A tryptophan near the C-terminus of the phage tail tube protein from Phenylobacterium sp. is the landmark of this site, lying among β-strands that offer both hydrophobic side chains and exposed backbone. The binder is a helical miniprotein of 93 residues. All structures here are models, and every effect on binding comes from a computed assessment of the interface, with no experiment behind it.

Target sequence, possibly a single domain: MADVGIIEGEKLLILIGNGATTEVFTHPCLINMARSLSFVTNMTETEVPDCDNPSLPAKIVRKAKSIDFTISGTGKVDKTSVFAYIQWLQSAAPKNAKIRQNETGANGGWEGVGKLLLKDFDVSGDRGDYQEVTLTLVPAGVFNWTANP

Starting binder: NEILKILIEAIEELLEALESDDEDEEEIAEFFTQLIMIYYILFNKYGYNKKDAESFLNILEEYIEIAEKEGADPDFIKEVEKVKKLVEAKINQ

This is the structural model for those sequences.
């Protein structure tokens, strides 16, 4: 059973940091056509034998152990931007990031701050100066989620 | 809506764990706060009815009472209080 909560829309910003001393966060053009944030719950199931009556069937205990997410994005970009993301994929280094529903808190806005890894990066369609890209980002550690002011 | 049901059930179970004087109370409180925020995010996306919002508010109030009693990190309590105010505002529209 896949338990997925999906957030989409133009107000969803995926802000990637540039690593500078005064860090600048920008939503990359590589995901300017479509993007989604998918929350997934991870549950554990444990069979617990009945110690008093071992002949009875084991009972199933379920607990939510973690919540993960993935970010999927698509876009069309120039070849220079593609190279930077190939380098990121090869480095396997996390980058500072902010995931933002760009509204006020009163209008349901929120932000998550943490680090992201580039998991998948696919390039297709090479007609002229622009390429179609698809990417997947995953968390590298804990994200701090807050409601916007 | 299936993920919202799973999340609220997990949140209720964690509230019970917080009352049990488990040595992992700080870890449980951190995970609880993460679940609360993710529930709030998805709650805003999928919409709400007044009954579900009131149920969520009751859970937030109970958490704050337990967390203050147990001396949880004030930053967790402040964030949950902010969410409580936002949900209250939605009910009163």

That tryptophan is target W145. Binder helix 2 runs past it and target F39, helix 1 meets the target's N-terminal stretch, and helix 4 lies by its C-terminal end. Each design adds binder substitutions to the reference, meaning the best design so far.

## Design 1: F31L, Y46I, E79Y

Binder F31 rests on target A64 and S66, while Y46 and E79 hydrogen-bond to the backbone of target I6 and A147, respectively. Replacing all three is predicted to weaken binding greatly, and no reliable pose emerges. Isoleucine has no hydroxyl, so a lost hydrogen bond is one possible cause.

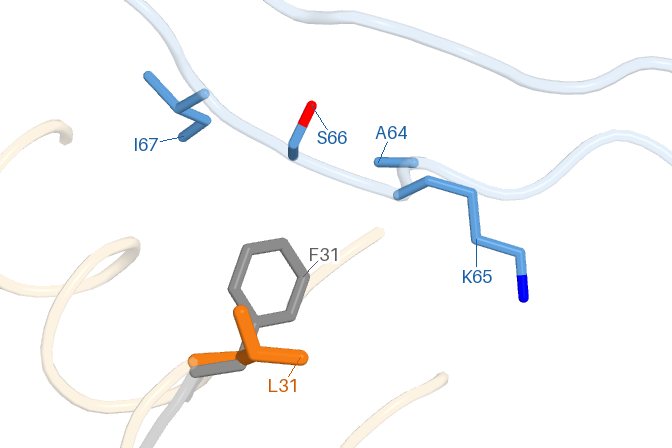
F31L overlaid on the earlier pose near target A64, K65, S66 and I67, with the old side chain gray, the new one orange and target residues blue. Here and below, any dashes link polar atoms that lie close in one sampled model; the text counts only contacts that most of the models share.

## Design 2: L35G, I38Y, I41F

In helix 2, L35 touches target I67, I38 touches target F39, I67 and W145, and I41 reaches target I7, F39, W110 and W145. The design scores far below the reference and cannot be placed confidently. Glycine removes packing and tends to destabilize helices, and the aromatic rings may crowd this hydrophobic patch.

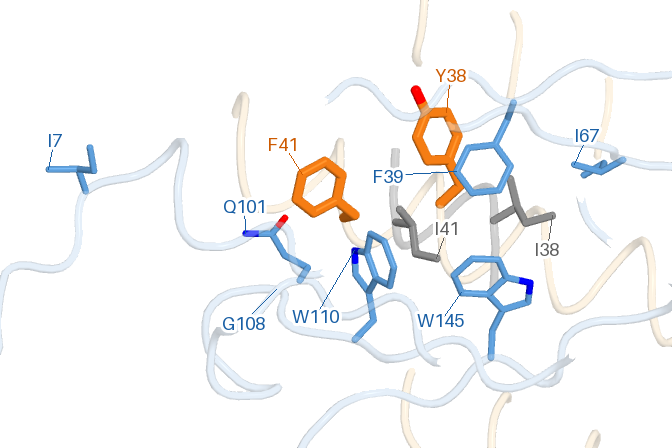
I41F and I38Y among target I7, F39, I67, W110 and W145.

## Design 3: L42I, E79K, L86K

L42 lies against target G5, I7 and F39, E79 against target T146 and A147, and L86 against target G105. These substitutions are expected to hurt badly, leaving the pose uncertain. Branching nearer the backbone at 42 or the added positive charges could be responsible.

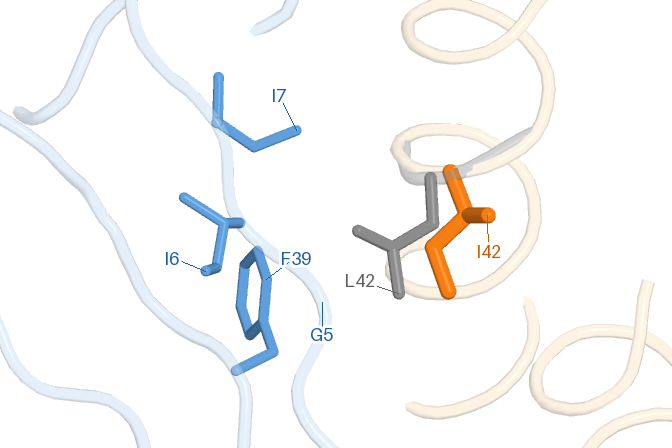
L42I overlaid on the earlier pose beside target G5, I6, I7 and F39.

## Design 4: E79R, L86F

Both positions are in helix 4, where E79 contacts target T146 and A147 and L86 contacts target G105. The pair is predicted to impair binding. R79 still bonds to the target A147 backbone, F86 meets target N107 and G108, and binder Y40 joins the interface. However, binder K82 loses target A147, suggesting an unfavorable shift of the helix.

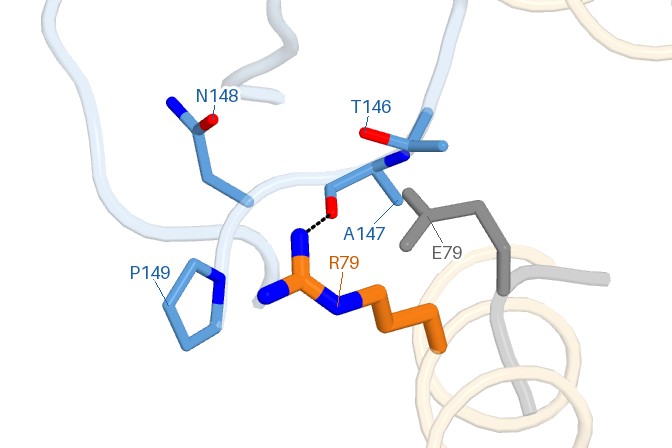
E79R near target T146 to P149, with the old binder overlaid on the new pose.

## Design 5: L42D, Y46E

L42 covers target G5, I7 and F39, next to Y46 and its bond to the target I6 backbone. The change is predicted to be strongly deleterious, with no dependable binding mode. Burying a carboxylate against nonpolar side chains is costly, which probably counts against aspartate here.

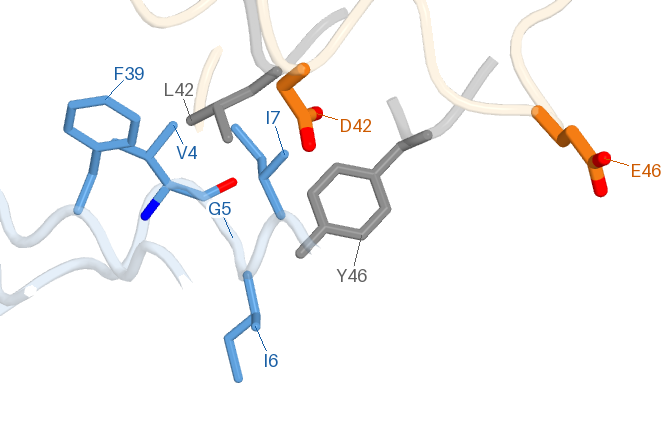
L42D and Y46E facing target V4 to I7 and F39.

## Design 6: E2R, I41V

Binder E2 sits near the like charge of target D3, and I41 contacts target I7, F39, W110 and W145. This design scores well below the reference, by a large margin, and its pose is unresolved. Arginine should relieve the repulsion, so the shorter valine is a reasonable suspect, though the pairing prevents a firm assignment.

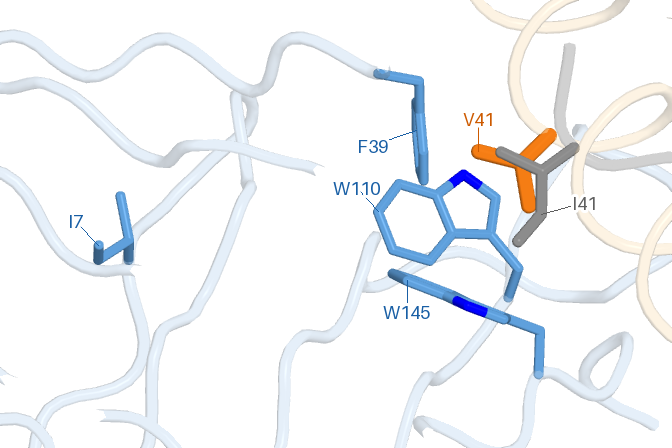
I41V beside target I7, F39, W110 and W145.

## Design 7: K45R, E79L, K82F

K45 leans on target I7, while E79 and K82 both hydrogen-bond to the target A147 backbone. Binding is predicted to weaken sharply, and the model finds no convincing placement. Neither leucine nor phenylalanine can make those side-chain hydrogen bonds, which may cost helix 4 its hold.

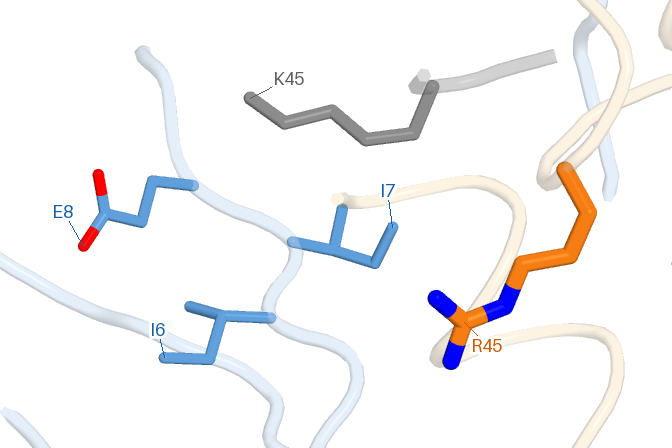
K45R overlaid on the earlier pose near target I6, I7 and E8.

## Design 8: A10M, K82R, L86F

A10 only grazes target A64, K82 packs and hydrogen-bonds at target A147, and L86 touches target G105. Together the substitutions are predicted to improve binding, and this becomes the reference.

M10 reaches target T41 and A64, R82 bonds to the backbone of both target A147 and N148, and F86 spreads over target G105, A106 and A147. The larger side chains seem to fill space at the edges while preserving the polar attachment. L86F also appeared in design 4, so its value may depend on its neighbors.

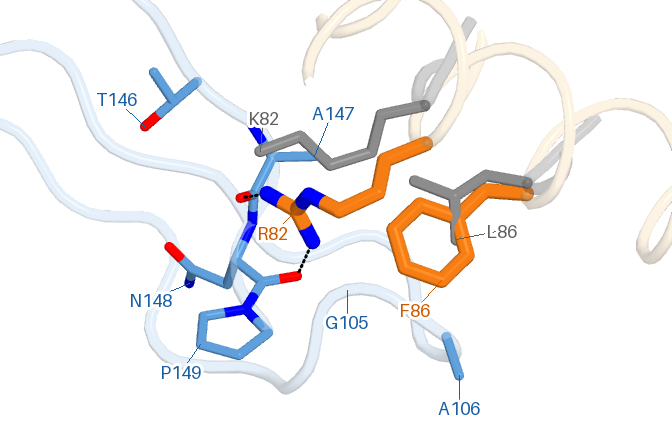
L86F and K82R by target G105, A106 and T146 to P149.

## Design 9: E2D, Y46V

In the new reference, E2 touches target D3, and Y46 lies on target G5 while bonding to the target I6 backbone. Shortening both is expected to hurt considerably. Neither replacement keeps a stable contact, and binder I3 loses target D3, although binder Q34 gains contacts at target N144 and W145. Tyrosine's reach and hydroxyl are probably missed.

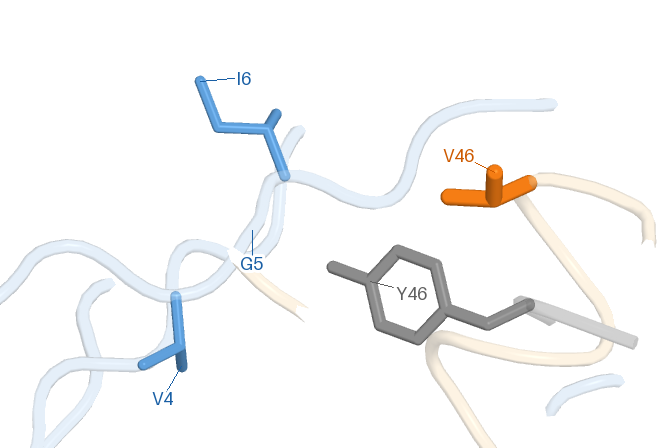
Y46V opposite target V4, G5 and I6.

## Design 10: M10N, F86I

M10 contacts target T41 and A64, and F86 covers target G105, A106 and A147. The result scores far below the reference, without a trustworthy pose. Asparagine is shorter and polar, and isoleucine lacks a flat ring, so both may give up useful packing.

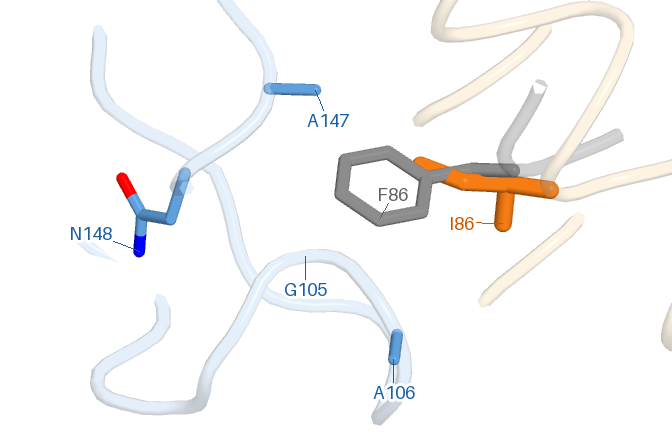
F86I near target G105, A106, A147 and N148.

## Design 11: I3M, K45Y

Binder I3 touches target D3, V4, G5 and F39, and K45 touches target I7. The pair is predicted to be neutral, so the reference stays. M3 retains only target V4 and G5, whereas Y45 keeps target I7 and adds a bond to the target E8 backbone. Gains and losses may cancel.

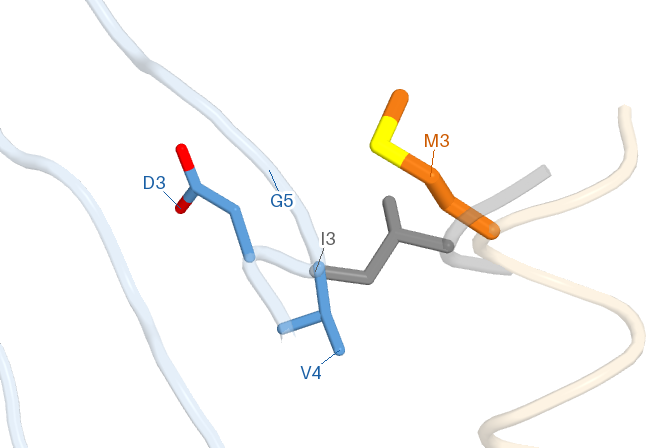
I3M by target D3, V4 and G5, with the old binder overlaid on the new pose.

## Design 12: E79Q, R82N

E79 bonds to the target A147 backbone, and R82 to that of target A147 and N148. The amides are predicted to weaken binding. Q79 just brushes the target, N82 has no lasting contact, and binder F86 loses target A147. Polarity alone seems insufficient, and asparagine is probably too short.

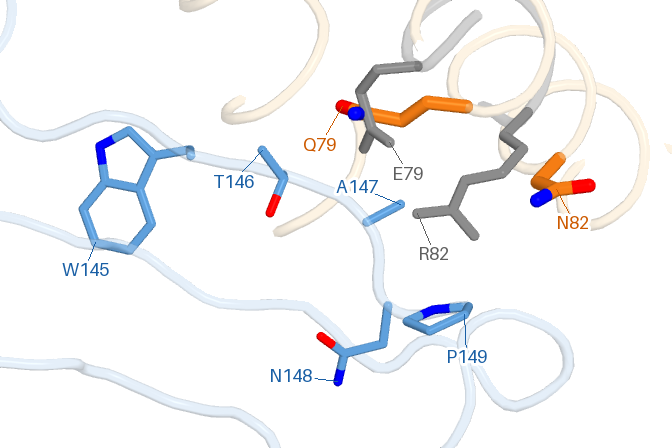
R82N and E79Q alongside target W145 to P149.

## Design 13: E2S, L42F, N58R

E2 neighbors target D3, L42 contacts target G5, I7 and F39, and N58 in helix 3 makes no consistent contact. The combination is expected to hurt. S2 hydrogen-bonds to target D3, F42 adds target I6, and R58 stays clear of the target. Binder I3 and I41 both lose target F39, so the ring may displace its neighbors.

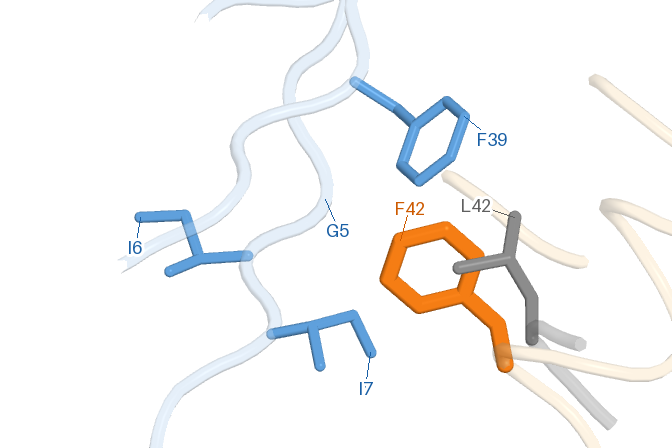
L42F against target G5, I6, I7 and F39.

## Design 14: N44E, E79M

N44 touches target G108, and E79 packs on target T146 while bonding to target A147. This design scores below the reference. E44 keeps its contact and M79 still packs, but without the hydrogen bond. Binder Y40 gains contacts while F86 loses target G105 and A106, suggesting that helix 4 sits less well.

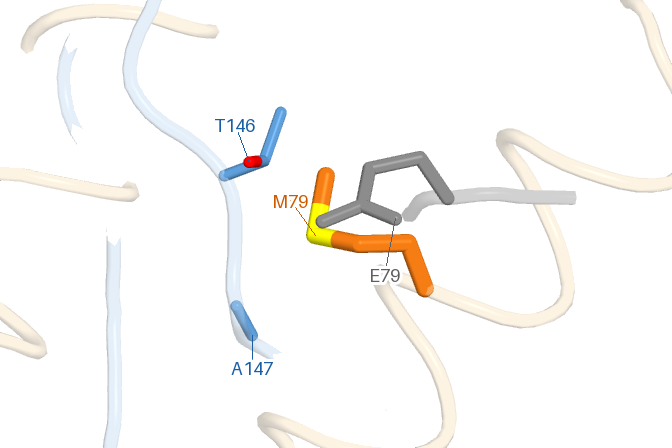
E79M next to target T146 and A147.

## Design 15: K45R, V83I

K45 rests on target I7, and V83 lies at the fringe of target A147. The pair is predicted to strengthen binding and becomes the reference.

R45 keeps target I7 and adds a hydrogen bond to the target I6 backbone, while I83 remains peripheral. Binder Q34 also picks up target V142 and the F143 backbone. The arginine's bond is a plausible contributor, though it is not isolated. Its presence in design 7 suggests that the helix 4 changes caused the trouble there.

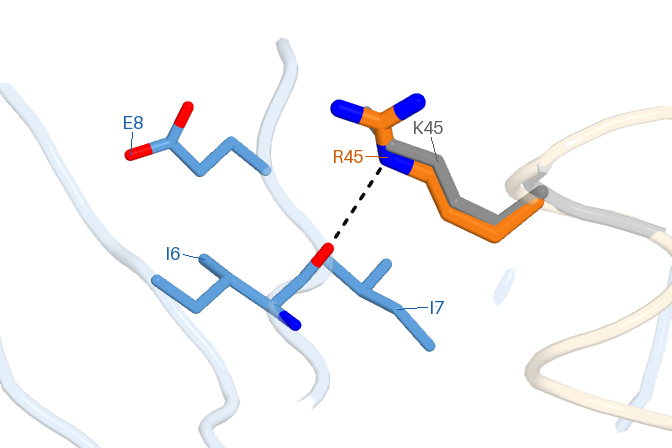
K45R beside target I6, I7 and E8.

## Design 16: M37V, I41M

M37 lies on target W145 and T146, and I41 now touches target W110 and W145. The substitutions are predicted to impair binding severely. Yet V37 keeps the same partners, and M41 adds target I7 and F39. Binder Q34 trades target V142 and F143 for W145, but the contacts do not clearly explain so large a drop.

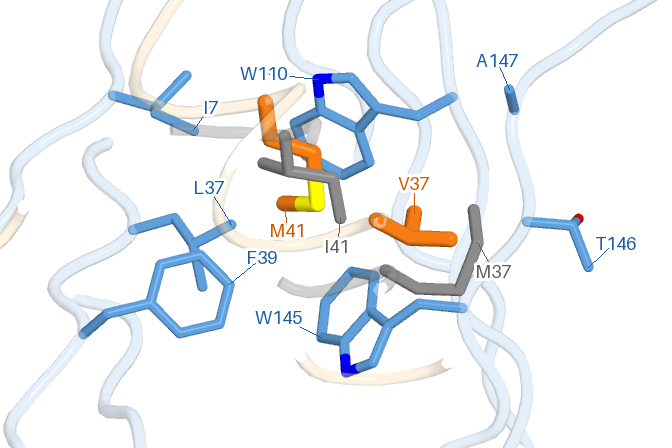
I41M and M37V among target I7, F39, W110, W145 and T146.

## Design 17: I6E, Q34N

Binder I6 touches target D3, and Q34 contacts target V142 and bonds to the F143 backbone. This pair is predicted to be highly deleterious. E6 hydrogen-bonds to target T41 but puts a negative charge near target D3, and N34 hardly reaches the target. Repulsion and lost reach may both contribute.

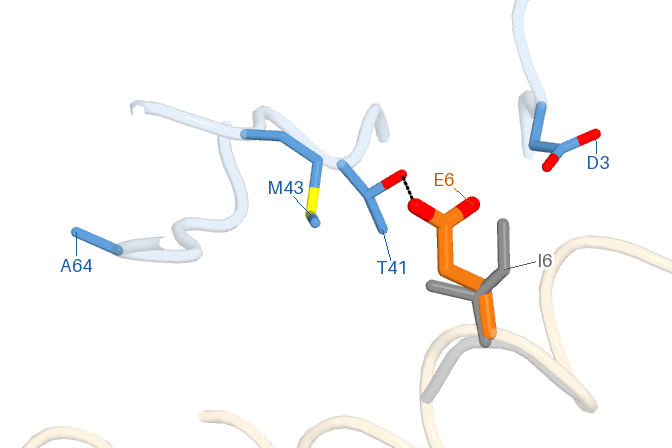
I6E near target D3, T41, M43 and A64.

## Design 18: I3F, E30Q, M37V

Binder I3 contacts target D3, V4, G5, F39 and T41, E30 has no regular partner, and M37 touches target W145 and T146. The design scores far below the reference. F3 adds target V40 and I67, Q30 stays unengaged, and V37 keeps its partners, but binder I41 loses target W145 and Q34 shifts away from target F143. M37V is shared with design 16, making it a suspect, perhaps because valine suits helices poorly.

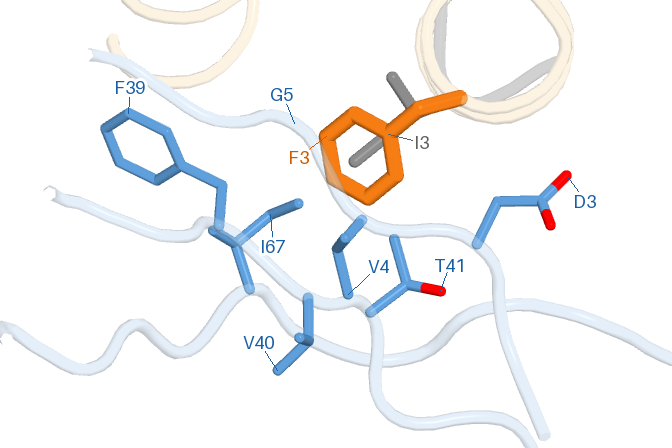
I3F among target D3, V4, G5, F39, V40, T41 and I67.

## What the predictions favor

The best overall is design 15, which carries A10M, K45R, K82R, V83I and L86F. It scores far above the starting binder and has a confidently modelled interface.

Final binder: NEILKILIEMIEELLEALESDDEDEEEIAEFFTQLIMIYYILFNRYGYNKKDAESFLNILEEYIEIAEKEGADPDFIKEVERIKKFVEAKINQ

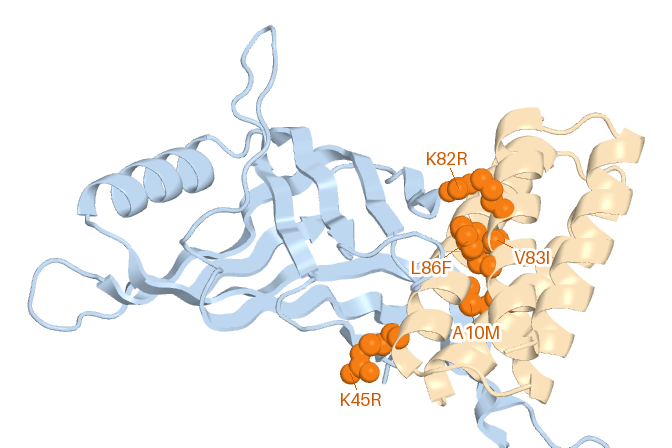
The final complex, with the target pale blue, the binder pale orange and side chains that differ from the start as orange spheres.

The predictions favor a hydrophobic center in which binder I3, L35, M37, I38, I41 and L42 cover target F39, I67, W110, W145 and the N-terminal strand. Fit seems to matter more than bulk, since designs with larger residues here can add contacts and still score lower.

Around that center, they favor long polar side chains that reach the target's backbone: binder R45 and Y46 to target I6, Q34 to target F143, and E79 and R82 to target A147. At the edges, they favor methionine at binder position 10, against target A64, and phenylalanine at 86, over target G105 and A106.

Because substitutions always came in groups, these preferences are inferences. The predictions argue against putting charge or glycine in the hydrophobic center, using valine at binder position 37 or 41, adding an acid near target D3, replacing binder Y46 or E79, and shortening the side chains that reach the target's backbone.